# A nanobody against NblA, one round at a time

The starting design is a nanobody (VHH) that sits across a mostly helical surface of its target, the cyanobacterial phycobilisome degradation protein NblA.

Target sequence: MILIRDLVQKVLQAGYLSLEAEEQLRNLLQTKYDSEDLNAFMNLQQAAMSGFVKQQSREIRVKSQ

Starting design: QVQLVESGGGLVQPGGSLRLSCAASGFTFGFNFINWVRQPPGKGLEWVSGIELNFGLKTYADSVEGRFTIIRDNDKKMVYLQMTSLKTEDTAVYYCARYLGYLLADDFDHEGQGTQVTVSS

Modelled complex:
């Protein structure tokens, strides 16, 4: 089973969050995650807000406006 | 069924304070997220703040950090947004929603009517 912290590490290294990785995150967040994994998720969120990580889903929503 | 009901909006002057309430029902508090999003006049939805309900971890948009505080009361199934140092740019309809934060937000997840906040001199 992949941990949220491991998925976050890969996404941060790539600088890109694909639709597939978003779906994996949604599924993992439906489990009883621990605080370390929650912190990792929040770090990824901050990176996306700062523009260090690009989101495929957000690019699609912007273009379809 | 899941329901989120916003209240507490109003008309305030710049520099003023206001506390919004989000009454939640129909789901288990804990291992869930509640977020505040807002829609300024003639603009799209903008994420404001989120809280993870099990550990209480809070996040804020840069534009509101230091001025807004998100607060949970799991026993009452309430989430609040305490707003201070309000600016005219904060004028919007505010919604609470069950997104998984800024990163995983879905525009179709908010169900309530929202609560109007107007910051005007």
């Amino acid at each position: 089973m992949i941990l949220i912290r491991d998925l976050v590490q890969k996404v941060l290294q790539a600088g890109y969050l694909s639709l597939e990785a978003e779906e994996q995150l949604r599924n993992l967040l439906q489990t009883k995650y621990d605080s370390e994994d929650l912190n990792a998720f929040m770090n990824l969120q901050q990176a996306a807000m700062s523009g260090f990580v690009k989101q495929q889903s957000r690019e699609i929503r912007v273009k379809s406006q | 069924q899941v329901q989120l009901v916003e209240s507490g909006g109003g008309l305030v002057q710049p520099g003023g304070s206001l506390r919004l309430s989000c009454a939640a029902s129909g789901f288990t508090f804990g291992f869930n997220f509640i977020n505040w999003v807002r829609q300024p006049p003639g603009k799209g939805l903008e994420w404001v703040s989120g809280i993870e309900l099990n550990f209480g971890l809070k996040t804020y948009a840069d534009s509101v950090e230091g001025r807004f505080t998100i607060i949970r009361d799991n026993d009452k199934k309430m989430v609040y947004l305490q707003m201070t140092s309000l600016k005219t740019e904060d004028t919007a309809v505010y919604y609470c929603a069950r997104y998984l934060g800024y990163l995983l937000a879905d525009d179709f997840d908010h169900e309530g009517q929202g609560t109007q906040v107007t910051v005007s001199s």

Numbering is sequential along each chain and follows no antibody scheme. Every structure and outcome here is computed, not measured.

Binder Phe33, Phe55 and Leu57 gather around target Leu38, while binder Glu52 hydrogen-bonds to target Tyr33. The binder's third hypervariable loop lays Leu100, Tyr102, Leu103 and Leu104 over a surface that includes target Arg26, Phe41 and Gln45. Each round makes substitutions in the template, the best design so far, and is compared with it.

## Round 1: What does Phe31→Ser + Tyr102→Asp do?

Result: The pair is predicted to be harmful. In the template, Phe31 touches target Lys32 and Tyr33, and Tyr102 covers target Gln45, Ala48, Met49 and Arg58. The variant cannot be placed reliably, perhaps because small polar side chains replace two broad rings.

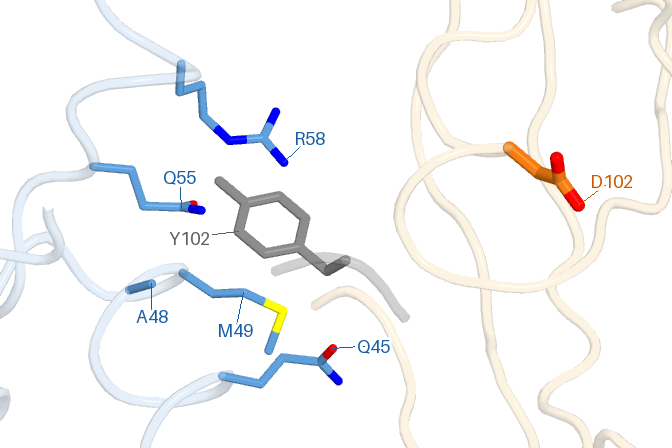
Tyr102→Asp, overlaid on the template's pose, with the old side chain gray, the new one orange and target residues including Met49 and Arg58 blue. Dashes in these pictures mark polar contacts in a single prediction; the text goes by what most predictions agree on, which may be fewer bonds.

## Round 2: How does Glu52→Tyr + Gly101→Ser fare?

Result: It scores far below the template. Binder Glu52 hydrogen-bonds to target Tyr33, and binder Gly101 just grazes target Gln45. The new contacts are uncertain, but tyrosine may disrupt that bond, or serine may restrict the loop.

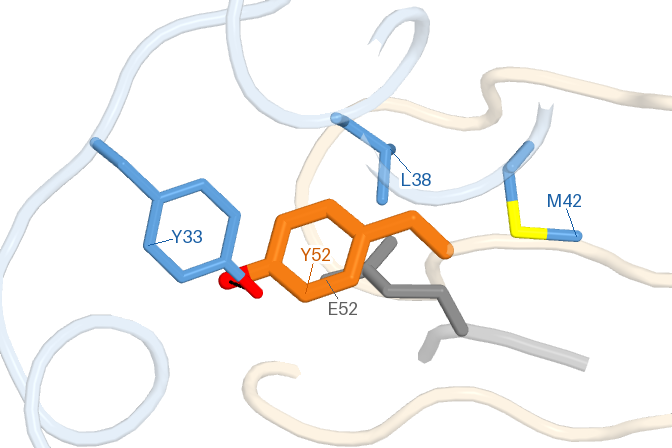
Glu52→Tyr beside target Tyr33, Leu38 and Met42.

## Round 3: What comes of Gly101→Ile + Tyr102→Pro?

Result: These substitutions are predicted to be harmful. The backbone of binder Tyr102 hydrogen-bonds to target Gln45 and Arg58. Proline lacks a backbone NH and isoleucine is less flexible than glycine, either of which could explain why no dependable arrangement emerges.

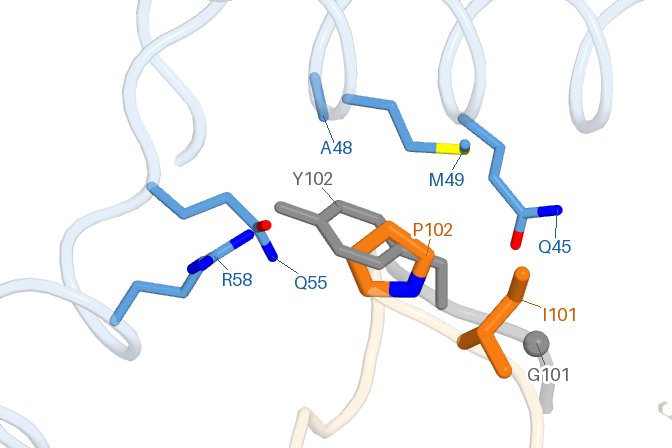
Gly101→Ile + Tyr102→Pro near target Gln45 and Arg58.

## Round 4: Where does Phe33→Tyr + Leu57→Asp rank?

Result: This variant scores far below the template. Both original residues rest against target Leu38 and Met42, and binder Phe33 also meets target Phe41. The new placement is unresolved, but a hydroxyl and especially a charge are plausibly costly in so oily a patch.

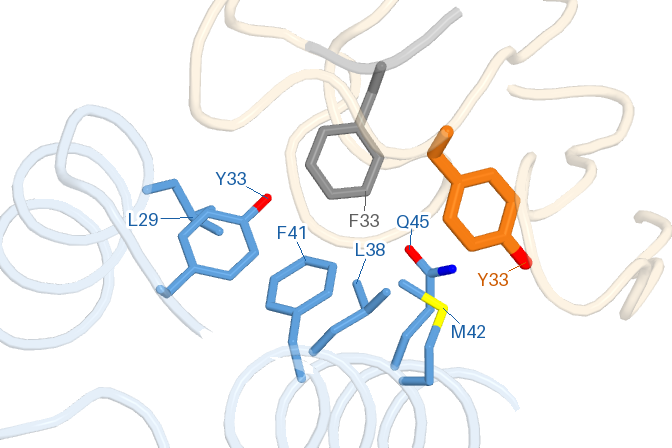
Phe33→Tyr among target Tyr33, Leu38, Phe41 and Met42.

## Round 5: What about Gly101→Lys + Tyr102→Phe?

Result: The combination is predicted to be harmful. Phenylalanine keeps the ring that lay against target Ala48 and Met49, while lysine adds length and charge near target Gln45. Lysine is the bigger chemical change, but with no trustworthy model of the complex, the cause stays open.

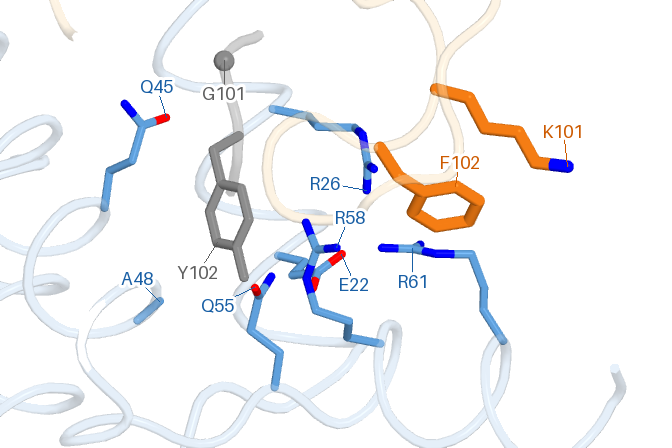
Gly101→Lys + Tyr102→Phe, overlaid on the template's pose, with target Arg26, Gln45 and Arg58.

## Round 6: How does Phe31→Trp + Leu103→Arg compare?

Result: It scores far below the template. Binder Leu103 nestles among target Leu17, Phe41 and Leu44, a nonpolar setting that probably suits arginine poorly. The variant's position is uncertain, and the larger ring at binder position 31 may also contribute.

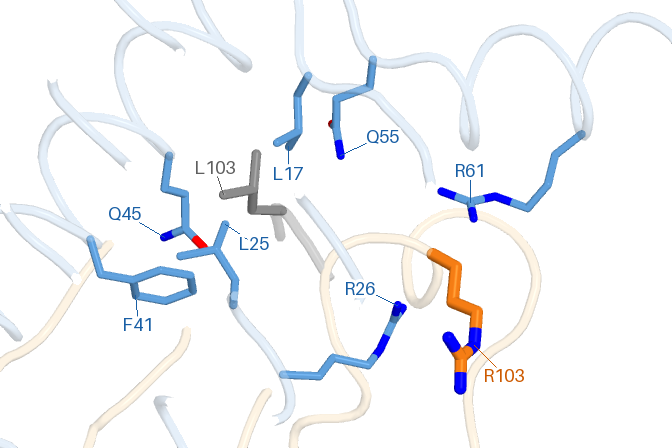
Leu103→Arg, overlaid on the template's pose, with target Leu17, Phe41 and Gln45.

## Round 7: What does Leu103→His do alone?

Result: Histidine is predicted to be harmful. Besides its nonpolar contacts, binder Leu103 makes backbone hydrogen bonds to target Gln45 and Gln55. The variant finds no convincing fit, suggesting that a flat, polar ring is a poor stand-in for leucine here.

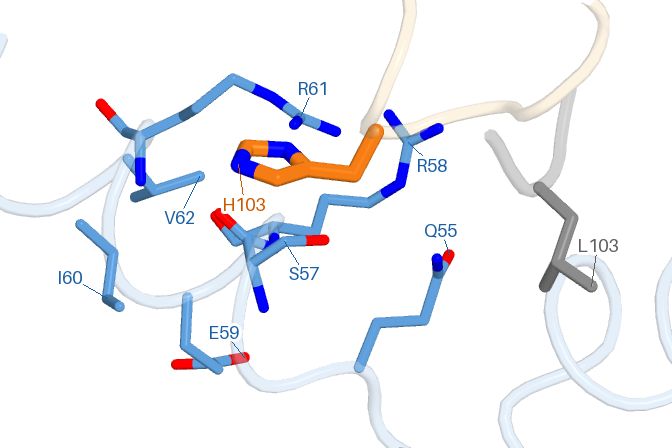
Leu103→His, overlaid on the template's pose, with target Gln55, Arg58 and Arg61.

## Round 8: What comes of Phe31→Lys + Phe33→Trp?

Result: The pair is predicted to be helpful, and both substitutions enter the template. Binder Trp33 keeps the contacts with target Leu38, Phe41 and Met42 and adds a hydrogen bond to target Tyr33. Binder Lys31 makes no lasting contact, giving up target Lys32 and Tyr33. Tryptophan, a large ring with an NH donor, suits this mixed patch chemically, though neither substitution is tested alone.

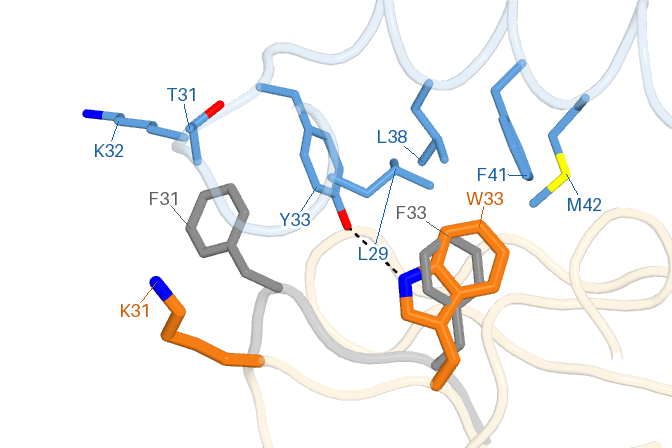
Phe31→Lys + Phe33→Trp with target Lys32, Tyr33, Leu38 and Phe41.

## Round 9: How does Asn54→Ile fare?

Result: It scores far below the new template. Binder Asn54 has no persistent target contact and the variant cannot be positioned with confidence, so contacts do not explain the drop. Asparagine may support the shape of the loop carrying binder Glu52 and Phe55.

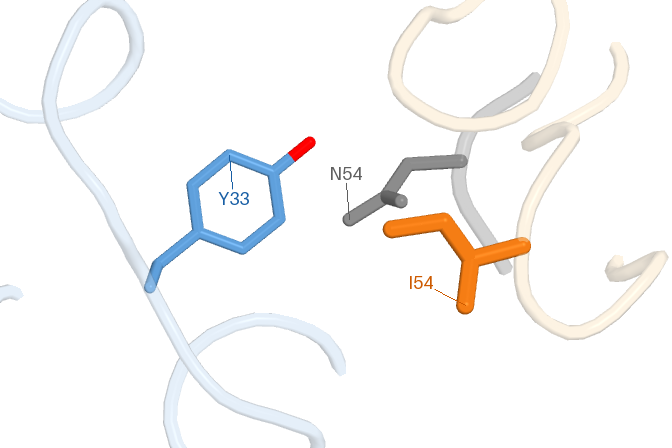
Asn54→Ile with target Tyr33.

## Round 10: What is the effect of Leu100→Gly?

Result: Glycine is predicted to be harmful. Leucine leans on target Arg26 and Leu29, whereas glycine holds neither. The hydrogen bonds from binder Trp33 to target Tyr33 and from binder Thr59 to target Gln45 also vanish, hinting at a wider shift.

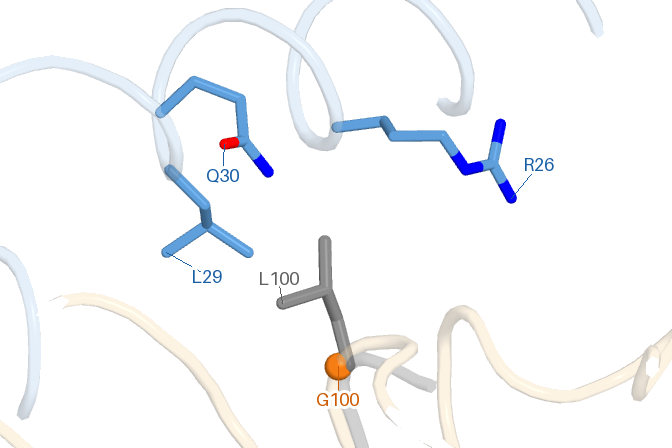
Leu100→Gly beside target Arg26, Leu29 and Gln30.

## Round 11: Where does Tyr102→Arg + Asp107→Asn rank?

Result: The variant scores far below the template. Arginine replaces the ring beside target Arg58, while asparagine removes a negative charge that has no regular target partner. Repulsion from the target's arginines is possible, but the new geometry is too uncertain to tell.

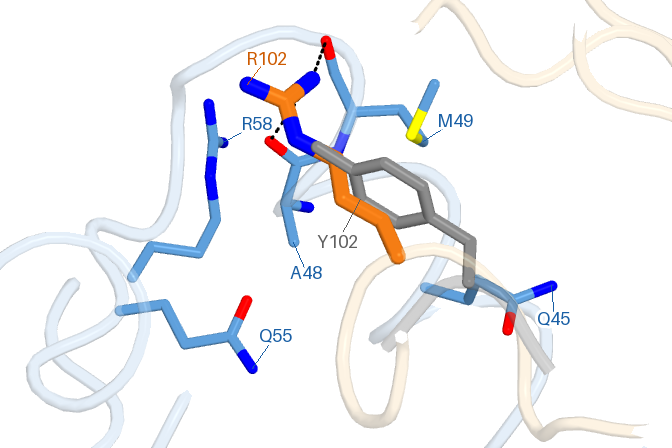
Tyr102→Arg near target Gln45, Met49 and Arg58.

## Round 12: What does Leu104→Asn do?

Result: It is predicted to be very harmful. Leucine lies against target Glu22, Leu25, Arg26 and Phe41, with a backbone hydrogen bond to Arg26; asparagine merely brushes Glu22 and Arg26. Binder Tyr99 and Leu100 pick up contacts, but binder Trp33 and Thr59 lose their hydrogen bonds. This site appears to need nonpolar bulk.

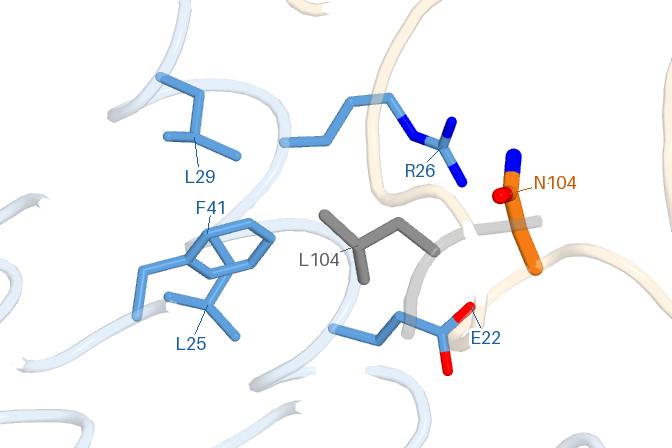
Leu104→Asn among target Glu22, Leu25, Arg26 and Phe41.

## Round 13: How does Tyr102→Trp compare?

Result: Tryptophan scores above the template and is carried forward. It touches the same target residues, Gln45, Ala48, Met49 and Arg58, and keeps the backbone hydrogen bonds. Meanwhile, binder Leu103 loses its packing against target Gln55, and binder Leu104 parts from target Leu25. The contacts alone do not explain the gain, though the larger ring may cover the same surface more fully.

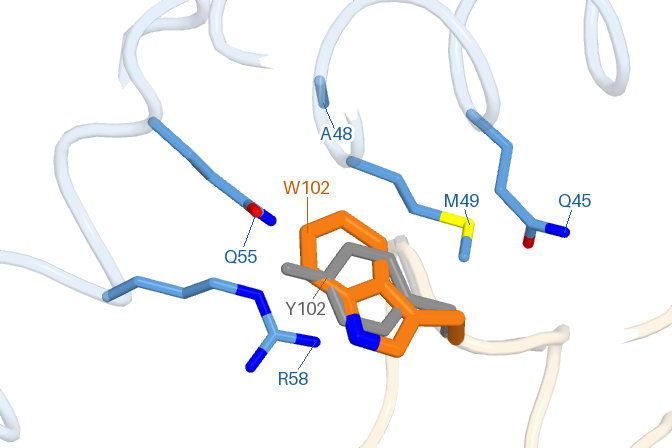
Tyr102→Trp against target Gln45, Ala48, Met49 and Arg58.

## Round 14: What about Trp102→Pro?

Result: Proline is predicted to be very harmful. It still touches target Gln45 and hydrogen-bonds through its backbone to target Arg58, but the bond to Gln45 and the packing against Ala48, Met49 and Arg58 are gone. Losing both the ring and the backbone NH probably outweighs binder Leu104 regaining target Leu25.

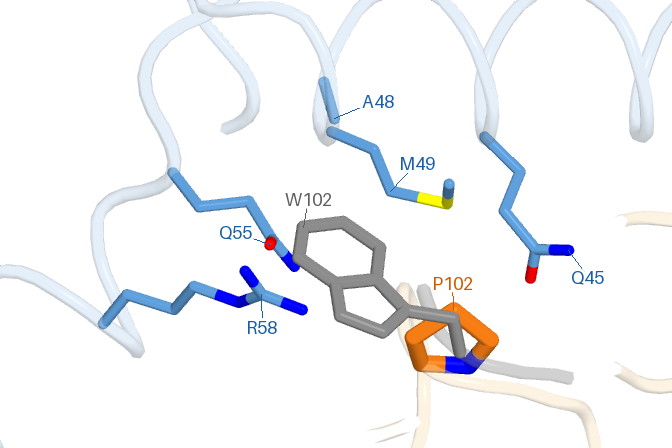
Trp102→Pro with target Gln45, Ala48, Met49 and Arg58.

## Round 15: How does Leu100→Trp + Trp102→Phe fare?

Result: It scores far below the template. Tryptophan may crowd the spot where binder Leu100 meets target Leu29, while phenylalanine offers less surface to target Ala48 and Met49. No reliable complex emerges to distinguish these ideas.

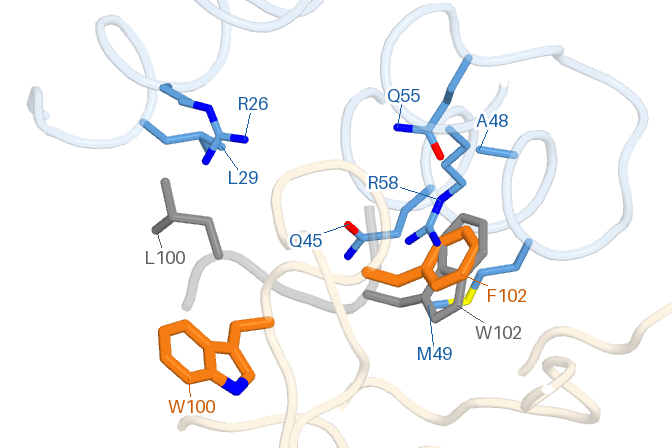
Leu100→Trp + Trp102→Phe with target Leu29, Ala48 and Met49.

## Round 16: What comes of Leu100→Ile + Gly101→Asp?

Result: Together they are predicted to be very harmful. The original residues sit by target Leu29 and Gln45 respectively, and the new contacts are unresolved. Every variant replacing binder Gly101 has scored below its template, suggesting a need for glycine's size or flexibility, although each carries a second substitution.

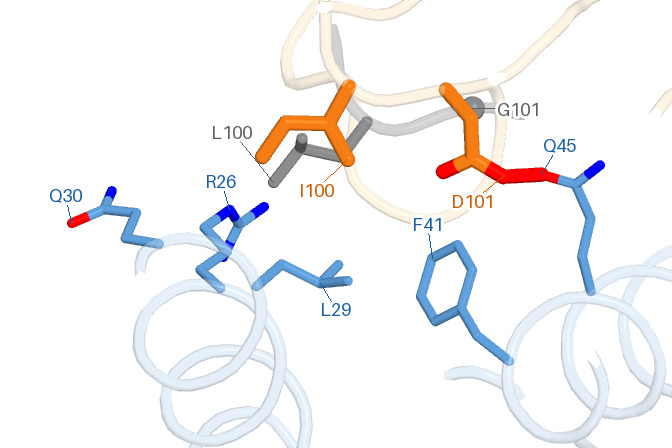
Leu100→Ile + Gly101→Asp near target Leu29, Phe41 and Gln45.

## Round 17: What is the effect of Phe55→Met + Leu104→Ile?

Result: The pair scores far below the template. Methionine keeps phenylalanine's contacts with target Tyr33, Asp34, Ser35 and Leu38. Isoleucine adds target Leu25 but loses the backbone hydrogen bond to target Arg26. These modest differences do not readily explain so large a drop; the missing ring or isoleucine's branching near the backbone may matter.

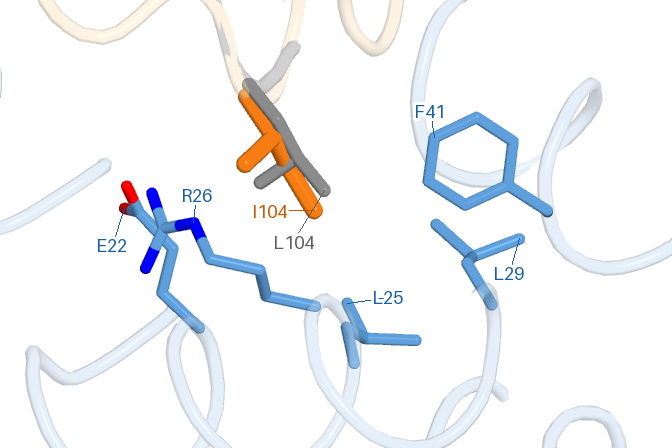
Leu104→Ile among target Glu22, Leu25, Arg26 and Phe41.

## Round 18: Where does Glu52→Leu + Leu57→Ala rank?

Result: It scores far below the template. Leucine's side chain cannot reproduce glutamate's hydrogen bond to target Tyr33, and alanine is probably too short to cover target Leu38, Asn39 and Met42 as binder Leu57 does. Either loss could explain why the variant has no well-defined placement.

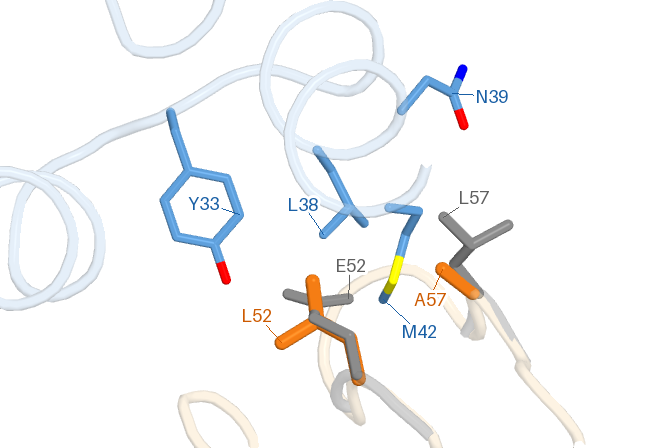
Glu52→Leu + Leu57→Ala, overlaid on the template's pose, with target Tyr33, Leu38, Asn39 and Met42.

## Round 19: What does Leu57→Val + Leu104→Phe do?

Result: The combination is predicted to be helpful and becomes the template. Valine keeps target Leu38 and Met42 while releasing Asn39. Phenylalanine retains target Glu22, Arg26 and Phe41 and adds Leu25 and Leu29, though the backbone bond to Arg26 is lost. Binder Asp107 now forms a salt bridge with target Arg26, and binder Leu103 trades packing against target Leu44 for Gln55. Fuller nonpolar coverage and the charge pair may both help, but the substitutions cannot be credited separately.

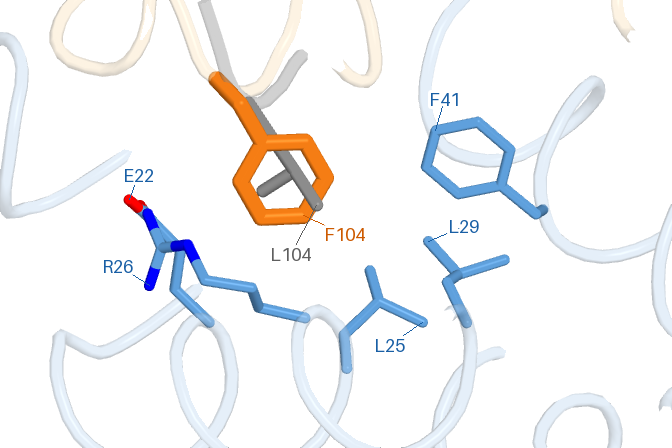
Leu104→Phe among target Leu25, Arg26, Leu29 and Phe41.

## What does this target want from a binder?

The best design comes from round 19 and scores far above the start. It carries Phe31→Lys + Phe33→Trp + Leu57→Val + Tyr102→Trp + Leu104→Phe, and its interface is predicted with confidence.

Final design: QVQLVESGGGLVQPGGSLRLSCAASGFTFGKNWINWVRQPPGKGLEWVSGIELNFGVKTYADSVEGRFTIIRDNDKKMVYLQMTSLKTEDTAVYYCARYLGWLFADDFDHEGQGTQVTVSS

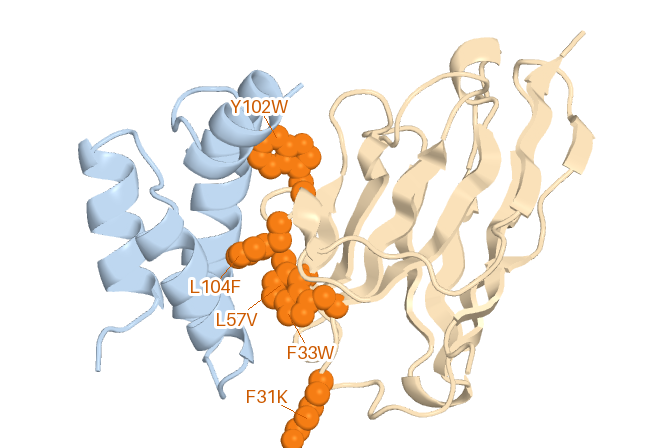
The final complex, with the target pale blue, the binder pale orange and side chains that differ from the start as orange spheres.

The predictions favor broad nonpolar coverage of the target's helices. In the binder's third loop, that means leucine at 100 against target Leu29, tryptophan at 102 over target Ala48 and Met49, leucine at 103 by target Leu17 and Phe41, and phenylalanine at 104 reaching target Leu25 and Leu29. Around target Leu38, the best design uses aromatic rings at binder positions 33 and 55 and a branched nonpolar residue at 57.

Polar contacts frame this modelled core. Binder Trp33 and Glu52 hydrogen-bond to target Tyr33, the backbone of binder residues 102 and 103 engages target Gln45, Gln55 and Arg58, and binder Asp106 and Asp107 pair with target Arg61 and Arg26 respectively.

The predictions most directly disfavor isoleucine at binder position 54, glycine at 100, proline at 102, histidine at 103 and asparagine at 104. Paired substitutions also argue, less conclusively, for keeping binder Glu52 and Gly101 and avoiding charges at 57, 102 and 103.